The binder covered a patch of the non-heme iron oxygenase ferredoxin subunit from Gammaproteobacteria where strands meet a short helix and nearby loops. The strands carry several arginines and a lysine alongside a tryptophan, the helix presents a leucine and an asparagine, and the loops add prolines and a valine.

Target sequence: MTSKTPGKKPAEPLGEFTRFCPLADVPAGTRKALKMGDSWVLVINANDRLFAVAGLCSHQAKPLLNGRVRNCRITCPVHGARFDLATGEALDLPATKPIATYDLRVVDGWIEVCL

Starting minibinder, 81 residues: MFYDYLLIVFSAVEAYAETRDEKYFDIALEKMRKMVALMKAEKDPDDKNDYKFNIRFYIEALSEFDPENKELLEIIESFLQ

The two are predicted to dock like this:
């Protein structure tokens, strides 16, 4: 389970978790995107691991959520840069800054995300 | 091919949202039809799943603007076949 931006820490009960969707709606190899407040949040089930990441770049609303997902990485369809889903790390130029990752948990059959 | 059409749909939906000019909605629909065809022809199950997610995402986005659009409803029917 990974849930934090790079360089972050252990289990710390911060913030408020909000229900995202039933776990059954995101079987292995699939994803779901929802707008939570003003932010698009992307939840991905890759190799039976769940990740929650930013769906759009904040400054230009680029559609990262639509990118190809393989090997726990997502490729931005606009610039072709890849990001690590666990850490948010940018893996290829032209991207140099990480994408946001969010804490995620499964409670009572529901995926919950903490923005 | 698929992602080229997807980028056009993304841009067309943004342009429609800002201008409400119907030509952008029509451009999005045209490319969505091609995306559905490519999804149905795709043999790699991982790529096919990515295509299905993207098509569903933009079906929902377009439906928010015009849920009773006849051409969109035909695309939805084709997608669900």
């Amino acid at each position: 389970m990974t849930s934090k931006t790079p360089g972050k820490k252990p289990a710390e009960p911060l913030g408020e978790f909000t229900r995202f969707c039933p776990l059954a709606d995101v079987p292995a190899g699939t994803r779901k995107a929802l707008k939570m407040g003003d932010s698009w949040v992307l939840v991905i089930n890759a190799n039976d691991r769940l990740f929650a990441v930013a769906g759009l770049c904040s400054h230009q609303a680029k559609p990262l959520l639509n990118g190809r997902v393989r090997n726990c990485r997502i490729t931005c369809p606009v610039h072709g840069a890849r990001f690590d889903l666990a850490t948010g790390e940018a893996l290829d130029l032209p991207a140099t800054k990480p994408i946001a990752t969010y804490d995620l948990r499964v409670v009572d059959g529901w995926i919950e995300v903490c923005l | 091919m698929f992602y080229d059409y997807l980028l056009i749909v993304f841009s067309a939906v943004e342009a429609y949202a800002e201008t409400r000019d119907e030509k952008y909605f029509d451009i999005a629909l045209e490319k969505m039809r091609k995306m559905v065809a490519l999804m149905k022809a795709e043999k790699d199950p991982d790529d096919k799943n990515d295509y299905k997610f993207n098509i569903r995402f933009y079906i929902e986005a377009l439906s928010e603007f015009d849920p009773e659009n006849k051409e969109l409803l035909e695309i939805i029917e084709s997608f669900l076949q």

All structures and outcomes here were computed, and none was tested by experiment. At each step, a script made replacements in the template, meaning the best design up to that point. The starting design could not be placed on the target with confidence.

## Step 1: Helices 1 and 3

With Y3N/E14L/D46T/D50M, binding was predicted to be poorer. The set removed three acidic side chains and an aromatic ring from the binder. Neither design had a reliable pose, so no contacts could explain the difference, and the starting design remained the template.

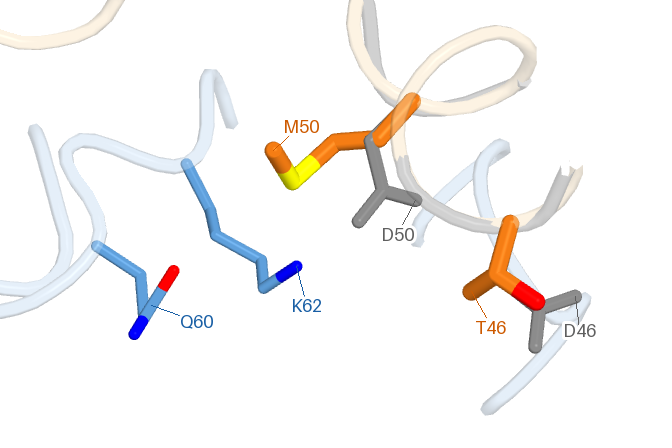
D50M and D46T near target Gln60 and Lys62, with the old binder laid onto the new pose; old side chains are gray, new ones orange and target residues blue. These views use one predicted model apiece and draw its polar contacts as dashes; only those that persist from model to model count as bonds in the text.

## Step 2: Position 6

The modelled outcome for L6V, compared with the template, was a gain. The binder now took a definite position, with Val6 of helix 1 resting against target Asn66. The shorter side chain may have let the helix settle closer, though there was no trustworthy Leu6 pose for comparison. Val6 was carried forward.

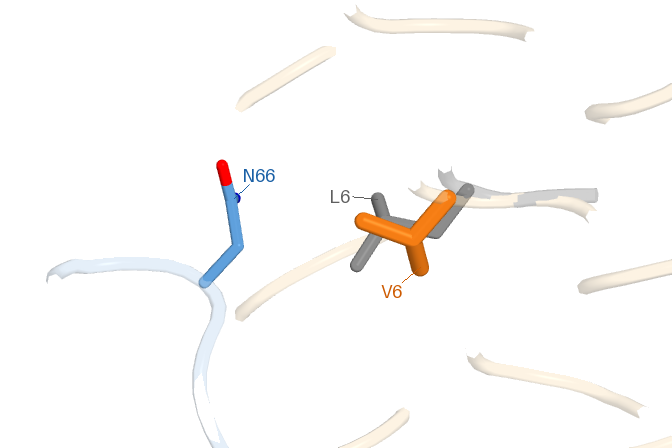
L6V beside target Asn66.

## Step 3: Positions 54 and 57

As I read the prediction, N54S/F57Y was a large loss for binding. In helix 3 of the template, Asn54 hydrogen-bonded to both the backbone and side chain of target Asn66, while Phe57 lay against target Ala33, Trp40 and Leu65. The variant had no dependable pose and was dropped. Serine may have been too short to keep both bonds, or the tyrosine hydroxyl may have suited its nonpolar surroundings poorly.

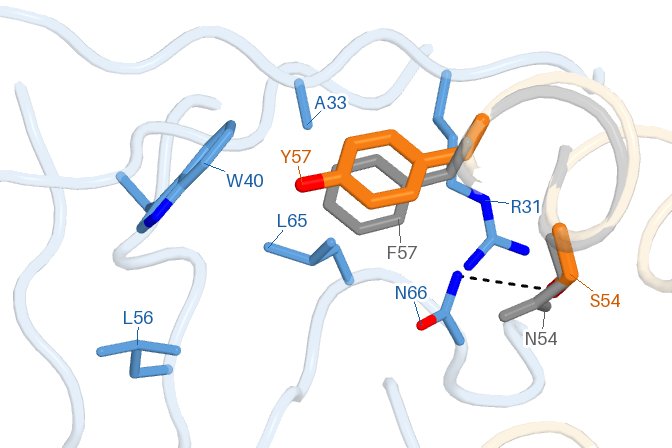
F57Y and N54S with target Ala33, Trp40, Leu65 and Asn66.

## Step 4: Positions 3 and 7

The takeaway for Y3E/L7Y was that predicted binding deteriorated sharply. On binder helix 1, Tyr3 had leaned on target Arg68, and Leu7 on target Pro77 and Val78. Although glutamate could in principle pair with arginine, the variant could not be placed reliably. Losing the ring at position 3 or crowding position 7 could each have been responsible. The template stood.

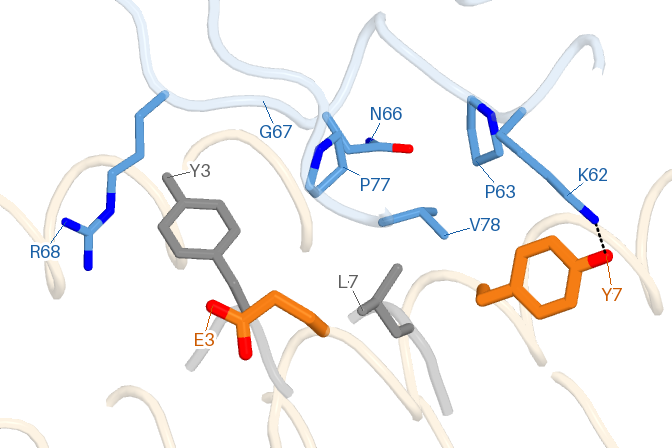
L7Y and Y3E among target residues including Arg68, Pro77 and Val78.

## Step 5: Positions 2 and 7

In the presence of F2Y/L7V, modelled binding appeared enhanced. Binder position 2 made no persistent target contact with either ring, and Val7 touched target Pro77 and Val78 just as leucine had. A compact hydrophobic side chain may have fitted that loop better, but neither replacement was tested alone. Both entered the template.

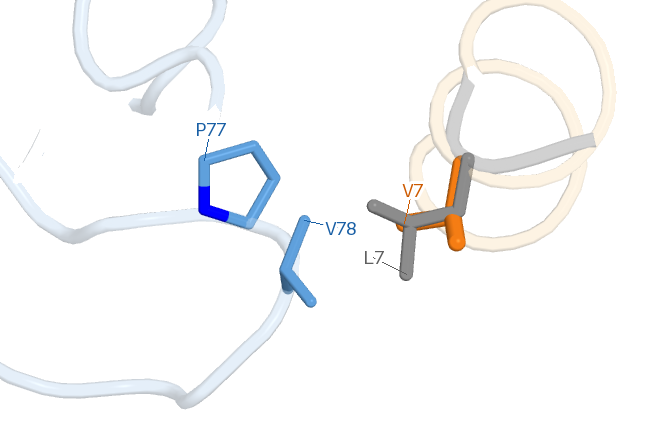
L7V against target Pro77 and Val78.

## Step 6: Positions 1, 7, 50 and 63

When M1G/V7L/D50N/S63A was made, binding was expected to be poorer. Binder Asp50 had formed salt bridges with target Arg31 and Arg70 and a hydrogen bond to the backbone of target Val69. Asn50 kept the backbone bond, hydrogen-bonded to Arg31 and touched Arg68 and Val69, but a neutral amide cannot form salt bridges.

Binder Leu7 reached target Pro63 in addition to Pro77 and Val78, while binder Phe53 lost touch with target Lys32 and Ala33. Positions 1 and 63 of the binder stayed out of steady contact. The missing charge was a plausible cause, though not an isolated one, and the set was discarded.

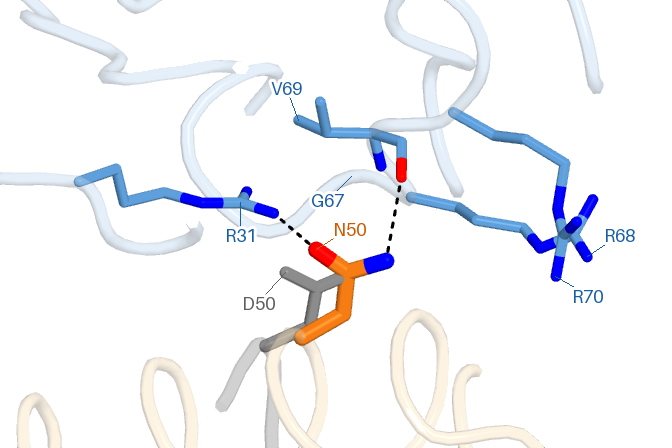
D50N with target Arg31, Arg68, Val69 and Arg70.

## Step 7: Positions 44 and 50

Against the template, the computed outcome for D44L/D50S was a large loss. Asp44, in a binder loop, had paired with target Arg70, and Asp50 with both target Arg31 and Arg70. The variant had no convincing pose and was not kept. As in step 6, this suggested that these arginines needed acidic partners.

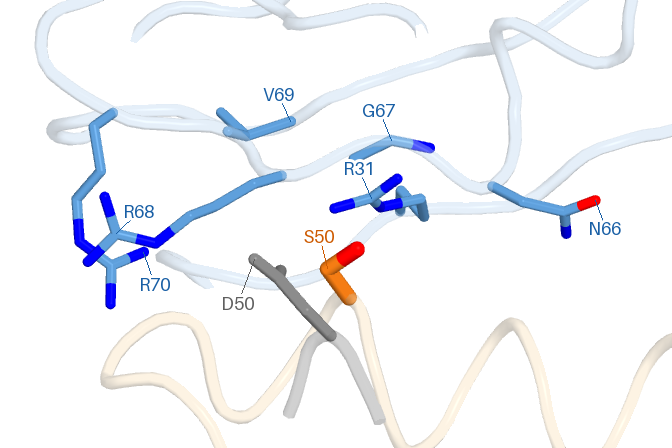
D50S near target Arg31, Val69 and Arg70, with the variant laid onto the earlier design's pose.

## Step 8: Position 47

To my eye, D47T was a loss for predicted binding. Asp47 on binder helix 3 had formed salt bridges with target Arg68 and Arg70, whereas threonine offered only a hydrogen bond to Arg70. Because this replacement came alone, it was cleaner evidence that a neutral polar group probably could not stand in for a carboxylate here. Asp47 stayed.

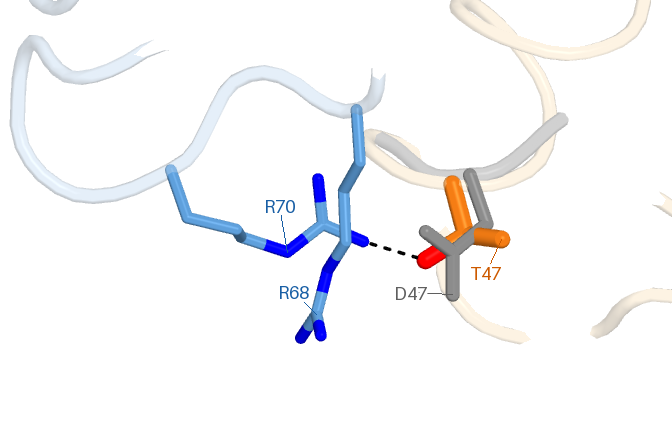
D47T beside target Arg68 and Arg70.

## Step 9: Position 61

For A61I, the upshot was that modelled binding improved. Neither alanine nor isoleucine at this site on binder helix 3 made lasting contact with the target, so the contacts did not explain the gain. The larger hydrophobic side chain might have firmed up the binder's own packing. Ile61 joined the template.

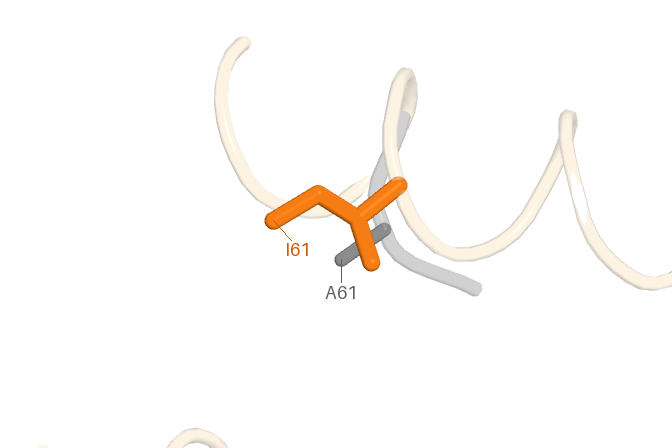
A61I, with no target residue close enough to be drawn.

## Step 10: Three rings and an aspartate

With Y3F/F10Y/D47Q/F57L present, predicted binding appeared greatly diminished. In the template, Tyr3 lay against target Gly67, Arg68 and Pro77, Phe10 against target Ala61 and Pro63, and Phe57 against target Trp40 and Leu65. The variant altered all three and neutralized binder Asp47, and its placement became uncertain. Step 8 made the loss of the Asp47 salt bridges a suspect, but the aromatic changes could also have contributed. None was retained.

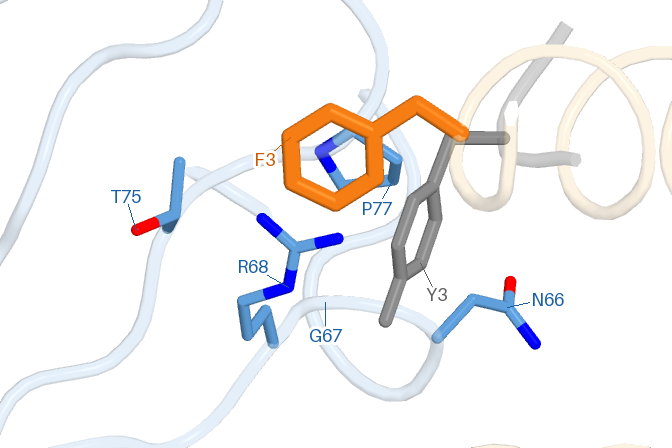
Y3F among target residues including Gly67, Arg68 and Pro77.

## Step 11: Position 46

Once D46E was made, binding was predicted to be far poorer. Asp46 on binder helix 3 had only grazed target Arg70, yet lengthening it by one methylene, with no change in charge, left the binder without a reliable pose. So slight a contact did not account for a loss this large. The template was unchanged.

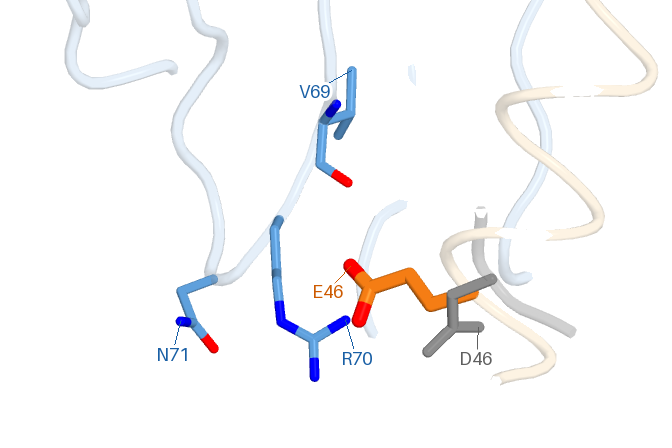
D46E near target Val69, Arg70 and Asn71.

## Step 12: Positions 3, 10, 46 and 47

The modelled result for Y3R/F10L/D46E/D47E, relative to the template, was a large loss. The set removed the binder rings lying against target Pro77 and Pro63 and lengthened both acids near target Arg70. No credible pose remained. An arginine at binder position 3 might have been repelled by target Arg68, but D46E alone had already been very costly on this template, so little could be concluded about the others. The set was rejected.

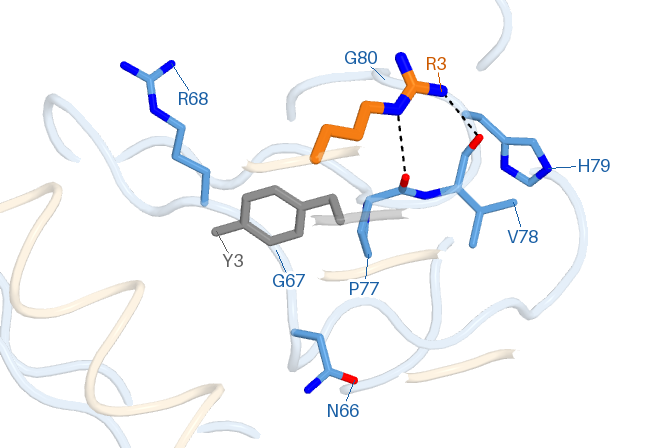
Y3R with target residues including Gly67, Arg68, Pro77 and Val78.

## Step 13: Positions 46 and 63

As I saw it, D46E/S63A was a heavy loss for computed binding. Binder Ser63 had no regular target partner and Asp46 only brushed target Arg70, but the variant again could not be placed with confidence. The resemblance to step 11 pointed to D46E, with S63A offering no rescue. Neither was adopted.

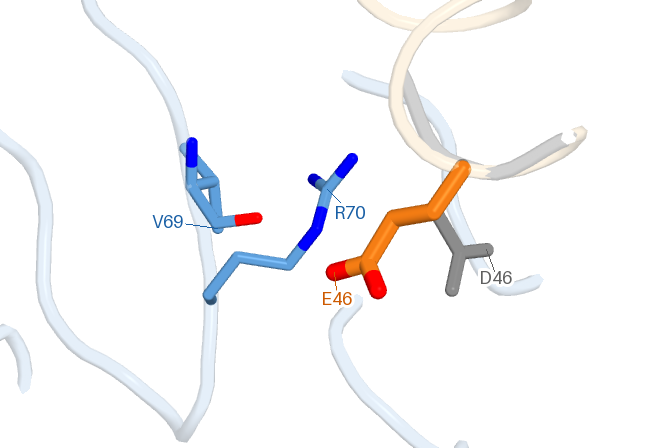
D46E near target Val69 and Arg70, with the variant laid onto the earlier design's pose.

## Step 14: Positions 11, 13, 29 and 46

The takeaway for S11A/V13T/L29A/D46E was that predicted binding improved. Binder Glu46 now lay against target Arg70 and formed a salt bridge with it, where aspartate had hardly reached. Binder Asn49 also gained a hydrogen bond to the backbone of target Gly29.

Positions 11 and 13 on binder helix 1 and position 29 on helix 2 had no steady contact with the target before or after. Since D46E had fared badly without these replacements, one or more of them may have adjusted the helices so that glutamate could fit. All four were carried forward together.

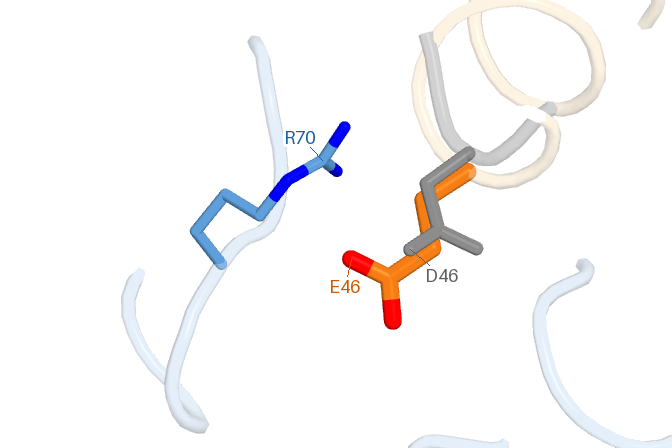
D46E beside target Arg70.

## Step 15: Along helix 3

In the presence of E46R/D47E/D50F/F53M, modelled binding appeared much diminished. The template's Glu46, Asp47 and Asp50 had between them paired with target Arg31, Arg68 and Arg70, while Phe53 covered target Arg31, Lys32, Ala33 and Leu65. The variant had no settled pose and was dropped. Reversing one charge and removing another opposite the arginines probably hurt, and flexible methionine may have been a poor substitute for a flat ring.

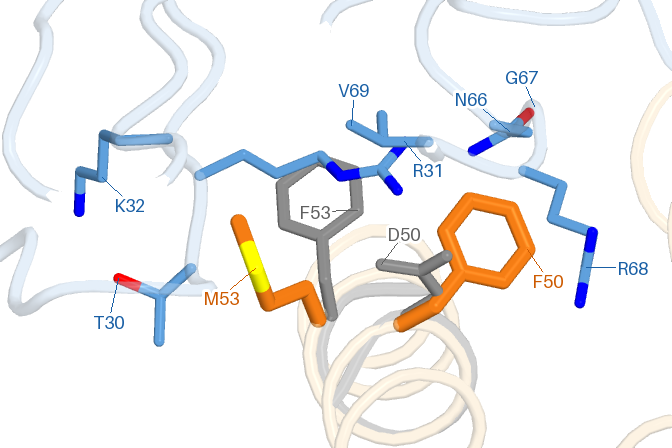
F53M and D50F near target Arg31, Lys32 and Val69, with the variant laid onto the earlier design's pose.

## Step 16: Two binder arginines

With R33Q/R56Q, binding was expected to be far poorer. Neither binder position, on helices 2 and 3 respectively, held a target contact as arginine or as glutamine, so the interface offered no explanation. The arginines may have supported the binder's own fold, and both stayed.

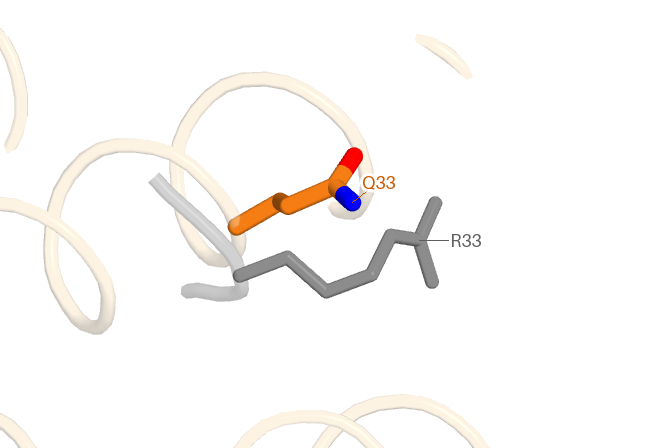
R33Q, with no target residue near enough to show.

## Step 17: Position 18

The computed outcome for E18K, set against the template, was a large loss. This site on binder helix 1 had no stable target contact either way, but binder Asn49 lost its hydrogen bond to the backbone of target Gly29. The charge reversal may have acted indirectly, by disturbing the helices or weakening the attraction to a basic surface. Glu18 was retained.

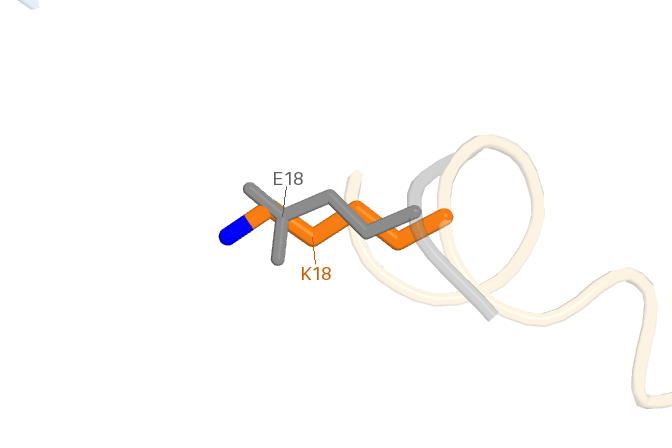
E18K, with no target residue close enough to appear.

## Step 18: Position 63

On my reading, S63A was a non-event for predicted binding. Neither serine nor alanine at this site on binder helix 3 engaged the target consistently, which fitted the roughly equal result. The template kept Ser63.

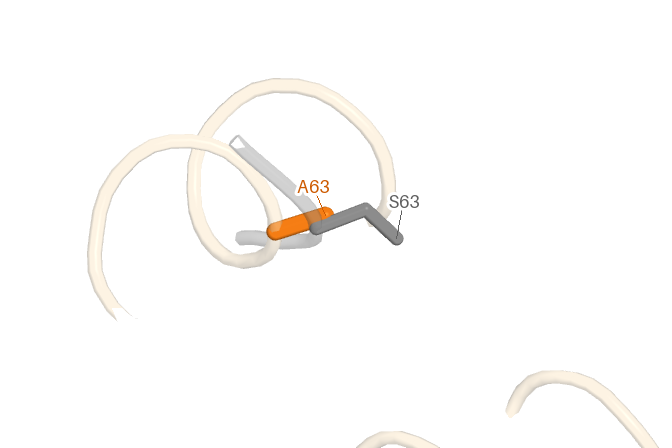
S63A, with no target residue within drawing range.

## Step 19: Positions 54 and 58

For N54S/Y58T, the upshot was that modelled binding deteriorated severely. Binder Asn54 and Tyr58 had both pressed against target Asn66 and hydrogen-bonded to it. Ser54 kept a hydrogen bond but lost the packing and the backbone bond, and Thr58 made no lasting contact. The shorter side chains seemed unable to enclose Asn66, consistent with step 3, although N54S was never tried alone. The pair was rejected.

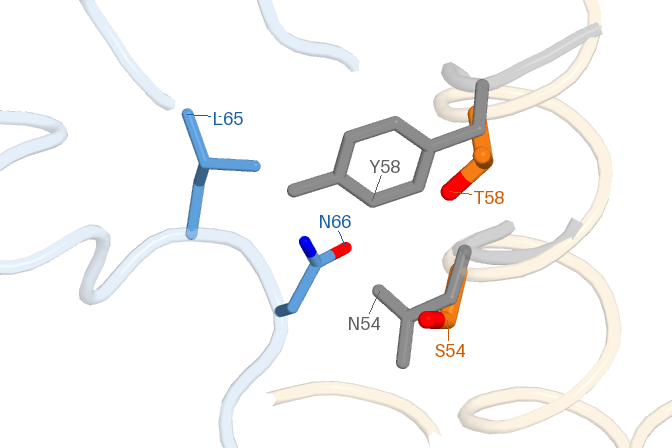
N54S and Y58T beside target Leu65 and Asn66.

## The resulting design and the target's preferences

The best design was the template from step 14, which was predicted to bind far better than the start and had a confidently modelled interface. It carried F2Y/L6V/L7V/S11A/V13T/L29A/D46E/A61I.

Final sequence: MYYDYVVIVFAATEAYAETRDEKYFDIAAEKMRKMVALMKAEKDPEDKNDYKFNIRFYIEILSEFDPENKELLEIIESFLQ

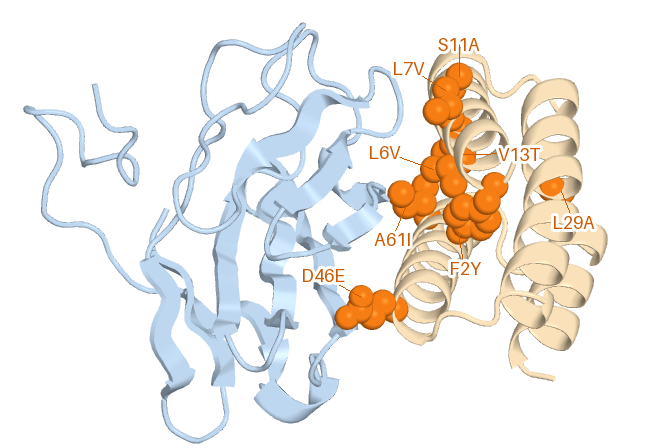
The whole final complex, with the target in pale blue, the binder in pale orange and side chains that differ from the start as orange spheres.

The predictions favored an acidic cluster facing the target's arginines: binder Asp44 and Glu46 with Arg70, Asp47 with Arg68 and Arg70, and Asp50 with Arg31 and the Val69 backbone. Glu46 was favored only in the company of S11A/V13T/L29A. Nearby, binder Asn49 supplied an amide for the backbone of target Gly29.

Around target Asn66, they favored a small hydrophobic Val6 and the hydrogen-bonding reach of Asn54 and Tyr58. Binder Phe53 and Phe57 laid aromatic rings over target Ala33, Trp40 and Leu65. On helix 1, aromatic Tyr3 and Phe10 and compact Val7 covered target Pro63, Pro77 and Val78. Most of these preferences rested on grouped replacements and are less certain individually.

The changes to avoid, by these predictions, were neutralizing or reversing the acids, shortening the polar partners of target Asn66, and exchanging the interface rings. Positions outside the interface also called for care: Ile61 helped, while replacing binder Glu18 or the Arg33 and Arg56 pair was costly.